Substitutions in an antibody Fv against a bacterial lipoyl-binding domain-containing protein

The target is a bacterial lipoyl-binding domain-containing protein: MKVEVLLPQWGMGMSEGTVTEWLKKVGDRVAEDEPLAEIEAEKATQELESPATGILSEILVQNGEDAKVRTVIAIIETDD

The starting Fv, numbered sequentially along each chain: VH: QITLKESGPTLVKPTQTLTLTCTFSGFSLRTPGQAVSWIRQPPGKALEWLASINYKDKKDYNPSLKSRLTVTKDTSKNQVVLTMTNMDPVDTATYYCARTTYAGFKYWGQGTLVTVSS VL: DIQMTQSPSSLSTSVGDRVTITCRASQDVEYLLAWYQQKPGKAPKLLIYDVDVLRSGVASRFSGSGSGTDFTFTISSLQPEDVATYFCQQSASSSWTFGQGTKLEIK

The two are predicted to dock like this:
């Protein structure tokens, strides 16, 4: 099963964020709530956590790239 | 696994100060974006957010209760402490701590019922 | 404070029915809206965040929609285990507020 990882909106007026660094690589097994990436927006940095347990199968937004909130930036393949 | 547990007195008298401790595991307040919140629920009534504290020691309080609330943390012990002054019978509620993220309150403690009566 | 008003306050319906609960915010909250399920004696359980994103392990019969001030929570086919109270919650301001809840029962 594919679970989409979205760039979250964490505050009013946030339209985009920058993926500053992925903490995992394609092929890594990840647990739900495990840190996947550092995101910078609004002069603040937060860790993006995995929405599911599975394999990080795709990264669609690379280190240093911007994404709009609520767009898919990665895919987790679950065992389900 | 992420868990949280509330501890403290279950009975307080009016005018006393309530002190509750949230002890958690499976995450740290050293981690960017992490926060813990206190939420209460009077019997049969809606949830009411009280206070939050994040990894940078930023504290937010419910404005209607701010003068009565203090939240602190001990990052090394994975603990957050809520203090609420001048307790009144209307403050009788189940008190929860919850892990707070951009995705909302994903993990909650089991809650502790605090009764305020003579 | 941003007030969250839910409708209806209670609802009694049959297994297999479509359930719709609405939540209205007193101010624009954009997409910063979550839905919780709470059973008696238990802590709330987060079902949906960011309006329409299901938490892992939440059944696909649950869904959310809306933006701004008007939000809808839907159960496509009510199951016996869905008997609970449901709450919306906004995270647009630092003073987070919850709806008053909708008690869902099976007749």

Every structure and effect described here is a prediction, and none rests on a binding measurement.

What does heavy-chain R99→T / light-chain S56→Y do to the starting design? Predicted affinity decreases, so the start remains the running best. In CDR-H3, R99 forms a salt bridge with target E49, whereas threonine finds no lasting partner. Heavy-chain T31 and Y102 also lose contacts along target residues E47 to E49. In CDR-L2, the new tyrosine rests against target V3, A52 and T78, where serine only grazed the surface. That packing probably cannot repay the lost charge pairing, though the substitutions are not tested separately.

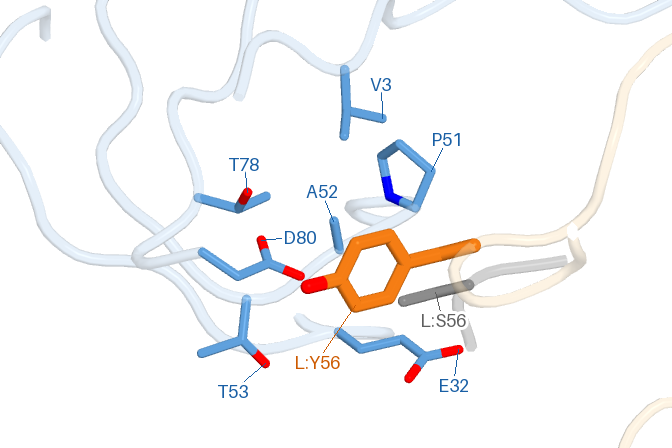
Light-chain S56→Y, with the old side chain gray, the new one orange, and target residues including V3, A52 and T78 blue. The close-ups each come from a single predicted structure, whose polar contacts are dashed; a bond that most other predictions lack is treated as absent in the text.

How does heavy-chain G33→N fare? It increases predicted affinity and becomes the running best. This CDR-H1 glycine hardly reaches target Q46, while asparagine supplies a side chain that lies against it. The added contact may explain the gain, even though heavy-chain T31 and Y102 give up their packing with target E47 and L48, respectively.

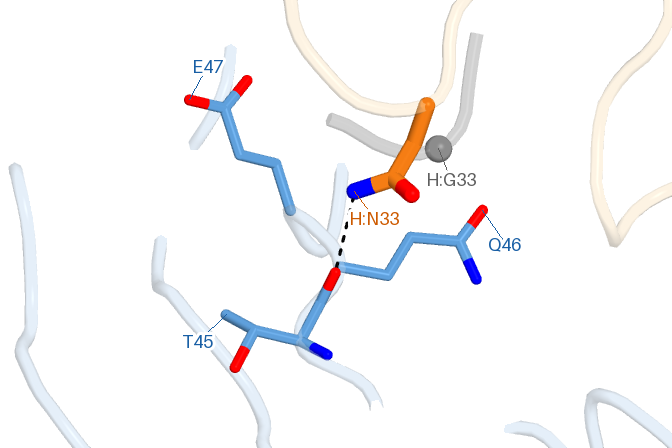
Heavy-chain G33→N beside target T45, Q46 and E47.

What follows from adding heavy-chain P32→I / Y107→W? Predicted affinity increases, and both substitutions are carried forward. Isoleucine in CDR-H1 leans on target E47, where proline had no stable contact. In CDR-H3, tryptophan hydrogen-bonds to target D33 as tyrosine did, but without the packing. Heavy-chain N33 loses its contact with target Q46, and heavy-chain Y102 its hydrogen bond to the target E49 backbone. The isoleucine contact is a plausible source of the gain, but this mutant alone cannot assign the credit.

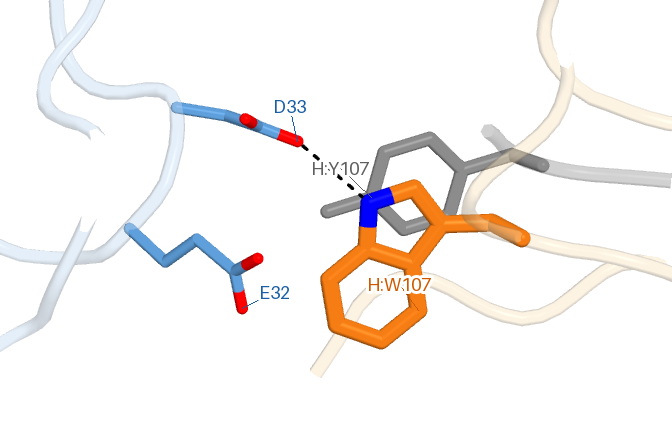
Heavy-chain Y107→W beside target E32 and D33.

What is the effect of light-chain D28→I / R55→Y? Predicted affinity decreases sharply, and the pair is dropped. In the running best, D28 in CDR-L1 only brushes target M12, while R55 in CDR-L2 forms a salt bridge with target E32. The mutant cannot be placed reliably on the target, so its contacts are unknown. Removing a positive charge beside an acidic residue is one likely cost.

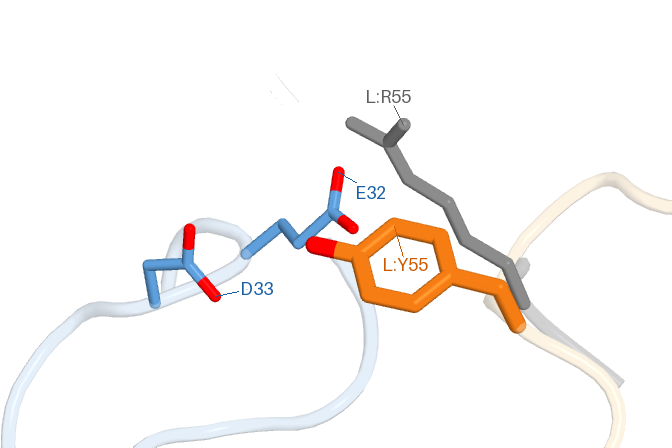
Light-chain R55→Y, overlaid on the earlier design's pose, with target E32 and D33.

How does the design respond to light-chain Y31→E? Its predicted affinity decreases, so tyrosine stays. This CDR-L1 residue lies against target R70. Glutamate keeps that packing and adds a salt bridge and a backbone hydrogen bond to the same arginine, so the contacts do not explain the result. One possibility is that stripping water from a carboxylate, near the already acidic light-chain E30, D50 and D52, costs more than the pairing returns.

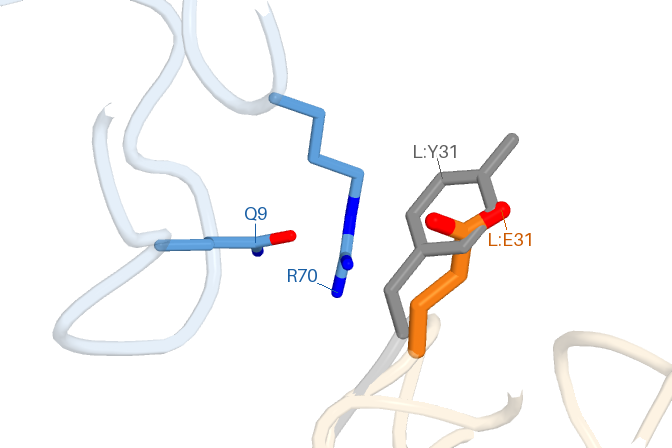
Light-chain Y31→E beside target Q9 and R70.

What about heavy-chain R99→Y / light-chain V53→T? The result is a decrease in predicted affinity, and neither is kept. In the running best, R99 forms salt bridges with target D33 and E49. Tyrosine packs and hydrogen-bonds with D33 but offers no charge, which may be the main loss. Threonine in CDR-L2 skims target L6 just as valine did. Elsewhere, heavy-chain R30 and T31 gain contacts, while heavy-chain W107 and light-chain R55 and S56 lose their links to target D33, E32 and A52, respectively.

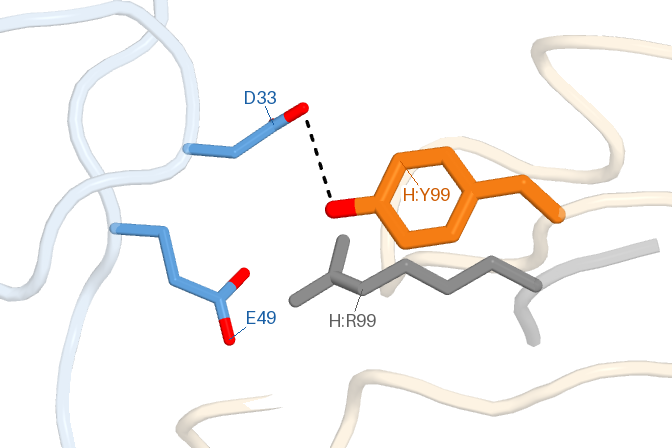
Heavy-chain R99→Y beside target D33 and E49.

Where does light-chain Y49→L / D52→L lead? It brings a large decrease in predicted affinity, and the running best stands. The framework residue Y49 has only a glancing contact with target P51, but D52 in CDR-L2 forms a salt bridge with target R70. No dependable bound structure emerges for the mutant. Leucine cannot pair with arginine's charge, which suggests one cause, although losing the framework tyrosine could also unsettle the loop.

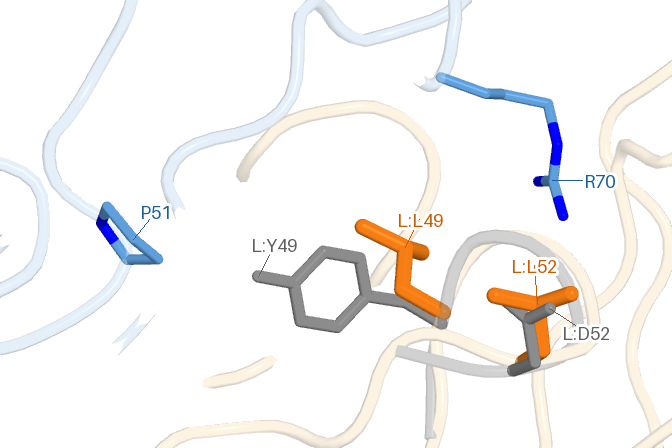
Light-chain Y49→L / D52→L, overlaid on the earlier design's pose, with target P51 and R70.

What happens with heavy-chain Q34→R / light-chain L32→N? Predicted affinity decreases, and the mutant is set aside. In CDR-H1, arginine turns a marginal contact with target E49 into salt bridges with E47 and E49. In CDR-L1, asparagine hydrogen-bonds to target Q9 but gives up leucine's fit against Q9, G11 and M12. Nonpolar packing on that target loop may be worth more than the new polar contacts, though either substitution could be responsible.

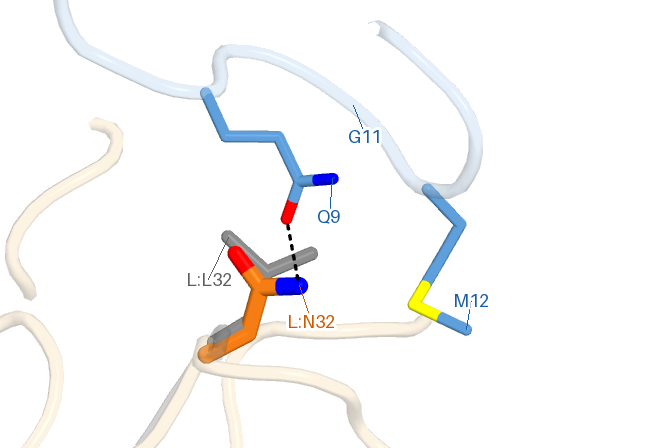
Light-chain L32→N beside target Q9, G11 and M12.

How does heavy-chain T31→S / light-chain L33→F compare? Predicted affinity increases, making this the running best. Neither position, in CDR-H1 and CDR-L1 respectively, holds a consistent target contact before or after, so the contacts offer no explanation. An indirect effect on loop shape is possible, from either substitution or both.

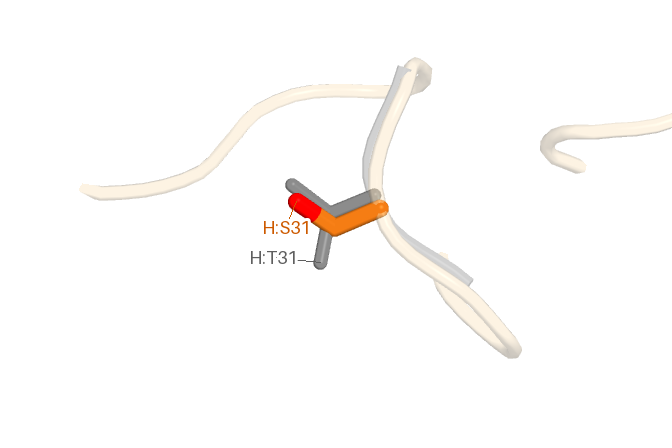
Heavy-chain T31→S, with no target residue near enough to draw.

What does heavy-chain F105→L do? It decreases predicted affinity, and phenylalanine is retained. Neither side chain at this CDR-H3 position engages the target steadily, and the extra packing of heavy-chain R99 against target D33 does not account for a loss. The aromatic ring may support the loop from within the antibody.

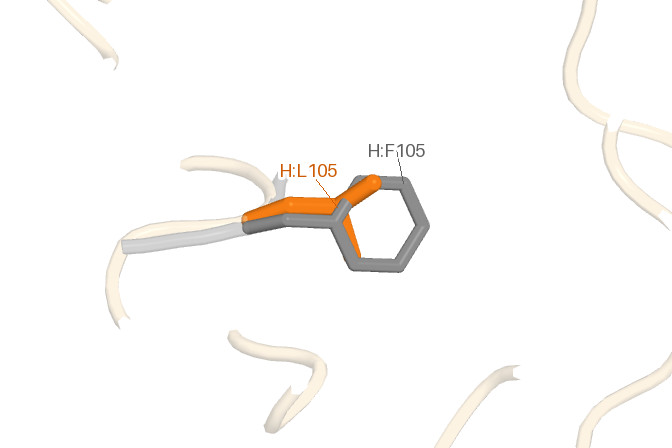
Heavy-chain F105→L, with no target residue near enough to draw.

What comes of heavy-chain R99→P? Predicted affinity decreases steeply, so arginine stays. The mutant's position on the target is uncertain, but proline cannot reproduce arginine's salt bridges with target D33 and E49. Its ring also restricts the backbone and might distort the base of CDR-H3.

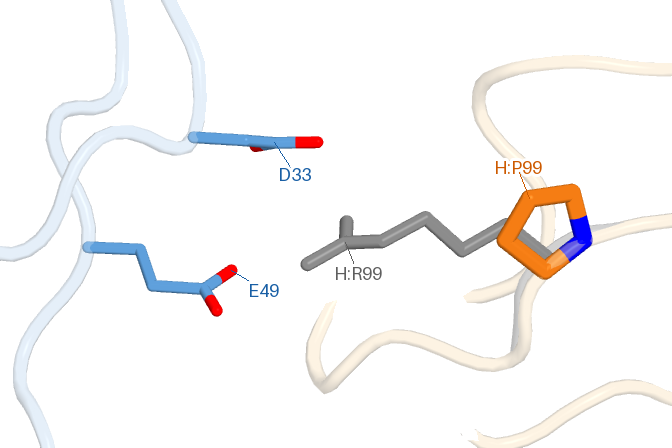
Heavy-chain R99→P, overlaid on the earlier design's pose, with target D33 and E49.

What if heavy-chain W107→Y restores the original residue? Predicted affinity is about the same, and the running best keeps tryptophan. Both rings hydrogen-bond to target D33, and tyrosine's additional packing there brings no clear benefit. This suggests that heavy-chain P32→I supplied the gain when the two positions changed together, although the surrounding sequence now differs.

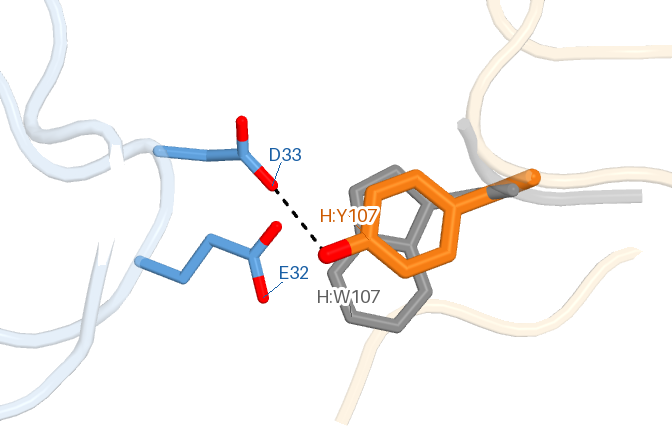
Heavy-chain W107→Y beside target E32 and D33.

How does light-chain E30→N turn out? There is a large decrease in predicted affinity, and glutamate is kept. From CDR-L1, E30 hydrogen-bonds to target Q9 and the backbone of target G13 while resting on M12. Asparagine preserves only the M12 contact. Being shorter and neutral, it probably lacks the reach and the strong hydrogen-bond acceptors that suit this loop.

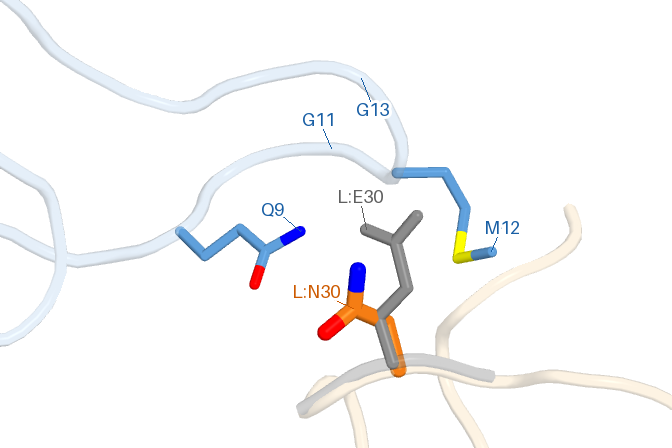
Light-chain E30→N beside target Q9, G11, M12 and G13.

And heavy-chain R99→D? Predicted affinity decreases greatly, leaving the running best unchanged. No trustworthy complex is obtained, but aspartate would put a negative charge where arginine pairs with target D33 and E49, so repulsion is likely. Together with the threonine, tyrosine and proline mutants, this points to a preference for positive charge here.

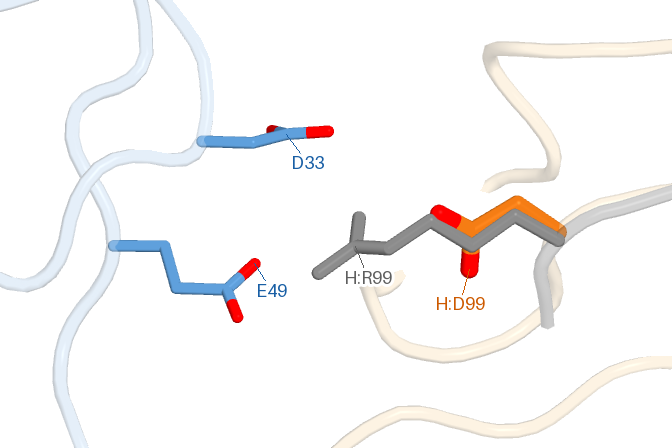
Heavy-chain R99→D, overlaid on the earlier design's pose, with target D33 and E49.

What is the result of light-chain V29→E? Predicted affinity decreases sharply, and valine remains. This CDR-L1 residue scarcely meets target M12, and the mutant has no reliable placement, so direct contacts say little. A hydrophobic residue here commonly points inward to anchor the loop, and burying a charge could displace its neighbours, light-chain E30 and L32.

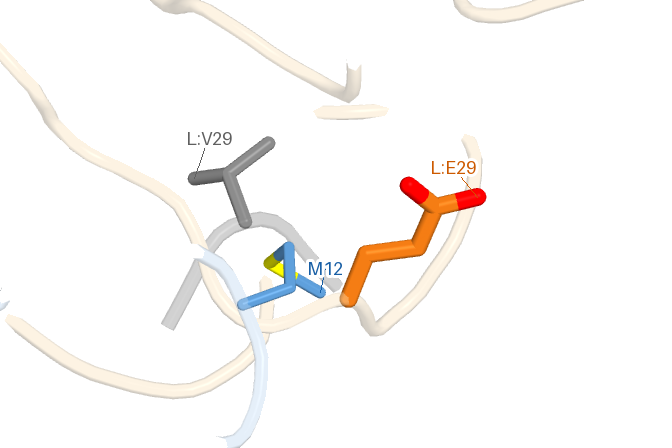
Light-chain V29→E, overlaid on the earlier design's pose, with target M12.

How does heavy-chain W107→Y / light-chain V53→I perform? Predicted affinity is essentially unchanged, and the pair is not adopted. Tyrosine again keeps the hydrogen bond to target D33 and adds packing. The larger isoleucine in CDR-L2 settles against target L6, which valine only grazes. These closer contacts appear to add little.

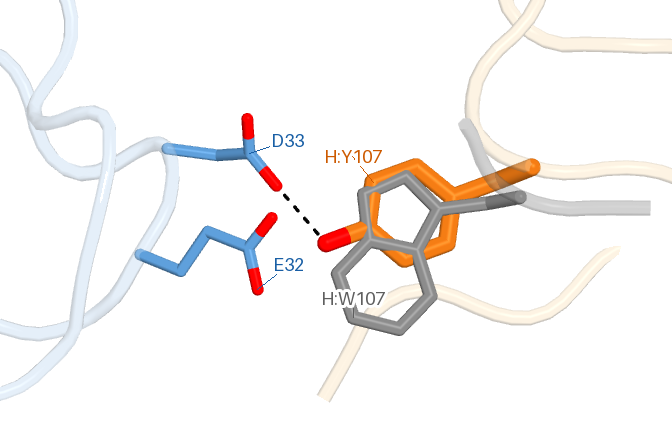
Heavy-chain W107→Y with target E32 and D33.

What does heavy-chain D60→H / A103→N bring? Predicted affinity decreases by a wide margin, and both are discarded. Neither position, in CDR-H2 and CDR-H3 respectively, has a persistent target contact in either design, and heavy-chain W107 even gains packing with target E32. The contacts leave the loss unexplained, and its cause may lie within the antibody.

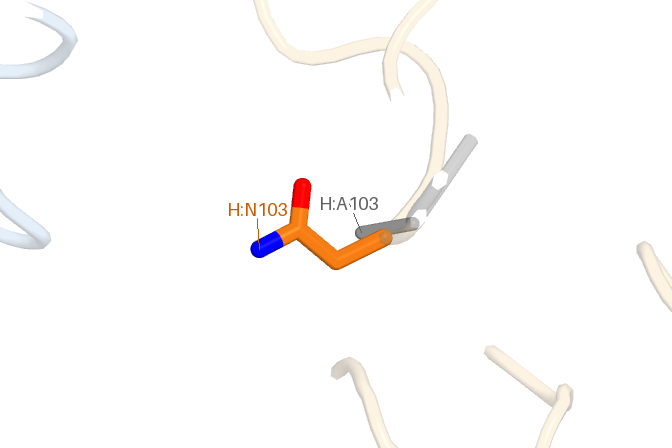
Heavy-chain A103→N, with no target residue near enough to draw.

What happens with heavy-chain Y102→G / light-chain S56→M? A large decrease in predicted affinity follows, so the running best holds. The Y102 ring in CDR-H3 sits against target P8 and W10, whereas glycine keeps only a faint contact with W10. In CDR-L2, methionine retains serine's contact with target A52 and extends to V3, and light-chain Y31 gains a backbone hydrogen bond to target Q9. Losing the aromatic packing seems the likeliest cause, though it is not isolated.

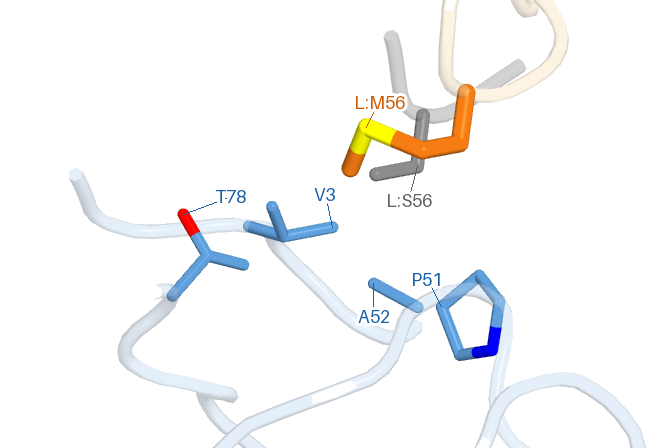
Light-chain S56→M beside target V3, P51, A52 and T78.

The best design overall carries heavy-chain T31→S / P32→I / G33→N / Y107→W and light-chain L33→F. Its predicted affinity is far higher than that of the start, and its interface is modelled with confidence.

Its sequence is: VH: QITLKESGPTLVKPTQTLTLTCTFSGFSLRSINQAVSWIRQPPGKALEWLASINYKDKKDYNPSLKSRLTVTKDTSKNQVVLTMTNMDPVDTATYYCARTTYAGFKWWGQGTLVTVSS VL: DIQMTQSPSSLSTSVGDRVTITCRASQDVEYLFAWYQQKPGKAPKLLIYDVDVLRSGVASRFSGSGSGTDFTFTISSLQPEDVATYFCQQSASSSWTFGQGTKLEIK

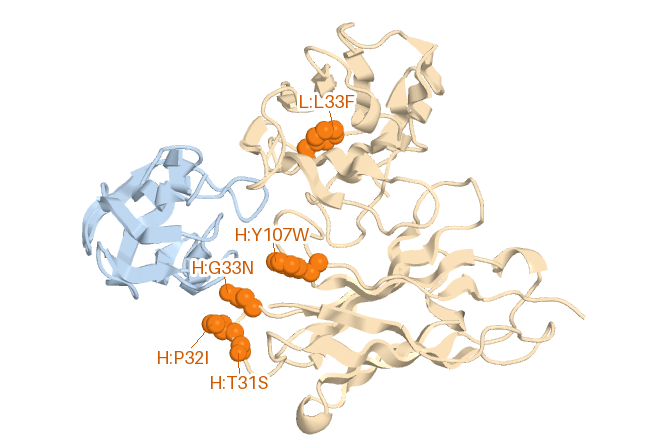
The whole final complex, with the target pale blue, the binder pale orange and the side chains that differ from the start as orange spheres.

Against this target, the predictions favor positive side chains facing the acidic residues: heavy-chain R99 with target D33 and E49, heavy-chain K106 with target E32 and D33, and light-chain R55 with target E32. The evidence is strongest for R99, while K106 is untested. Target R70 is suited by an acidic light-chain D52 and an aromatic light-chain Y31.

Along the target loop from P8 to G13, the predictions favor a long carboxylate at light-chain 30 and, judging from paired substitutions, a leucine at light-chain 32 and an aromatic ring at heavy-chain 102. Isoleucine at heavy-chain 32 appears useful against target E47, and either tryptophan or tyrosine at heavy-chain 107 can donate the hydrogen bond to target D33.

The predictions disfavor removing these charge pairs, adding another acid at light-chain 31, or trading packing on the target loop for new contacts elsewhere. They also favor preserving light-chain V29 and heavy-chain F105, and leaving the heavy-chain D60 and A103 pair alone, even though these residues make little or no contact with the target.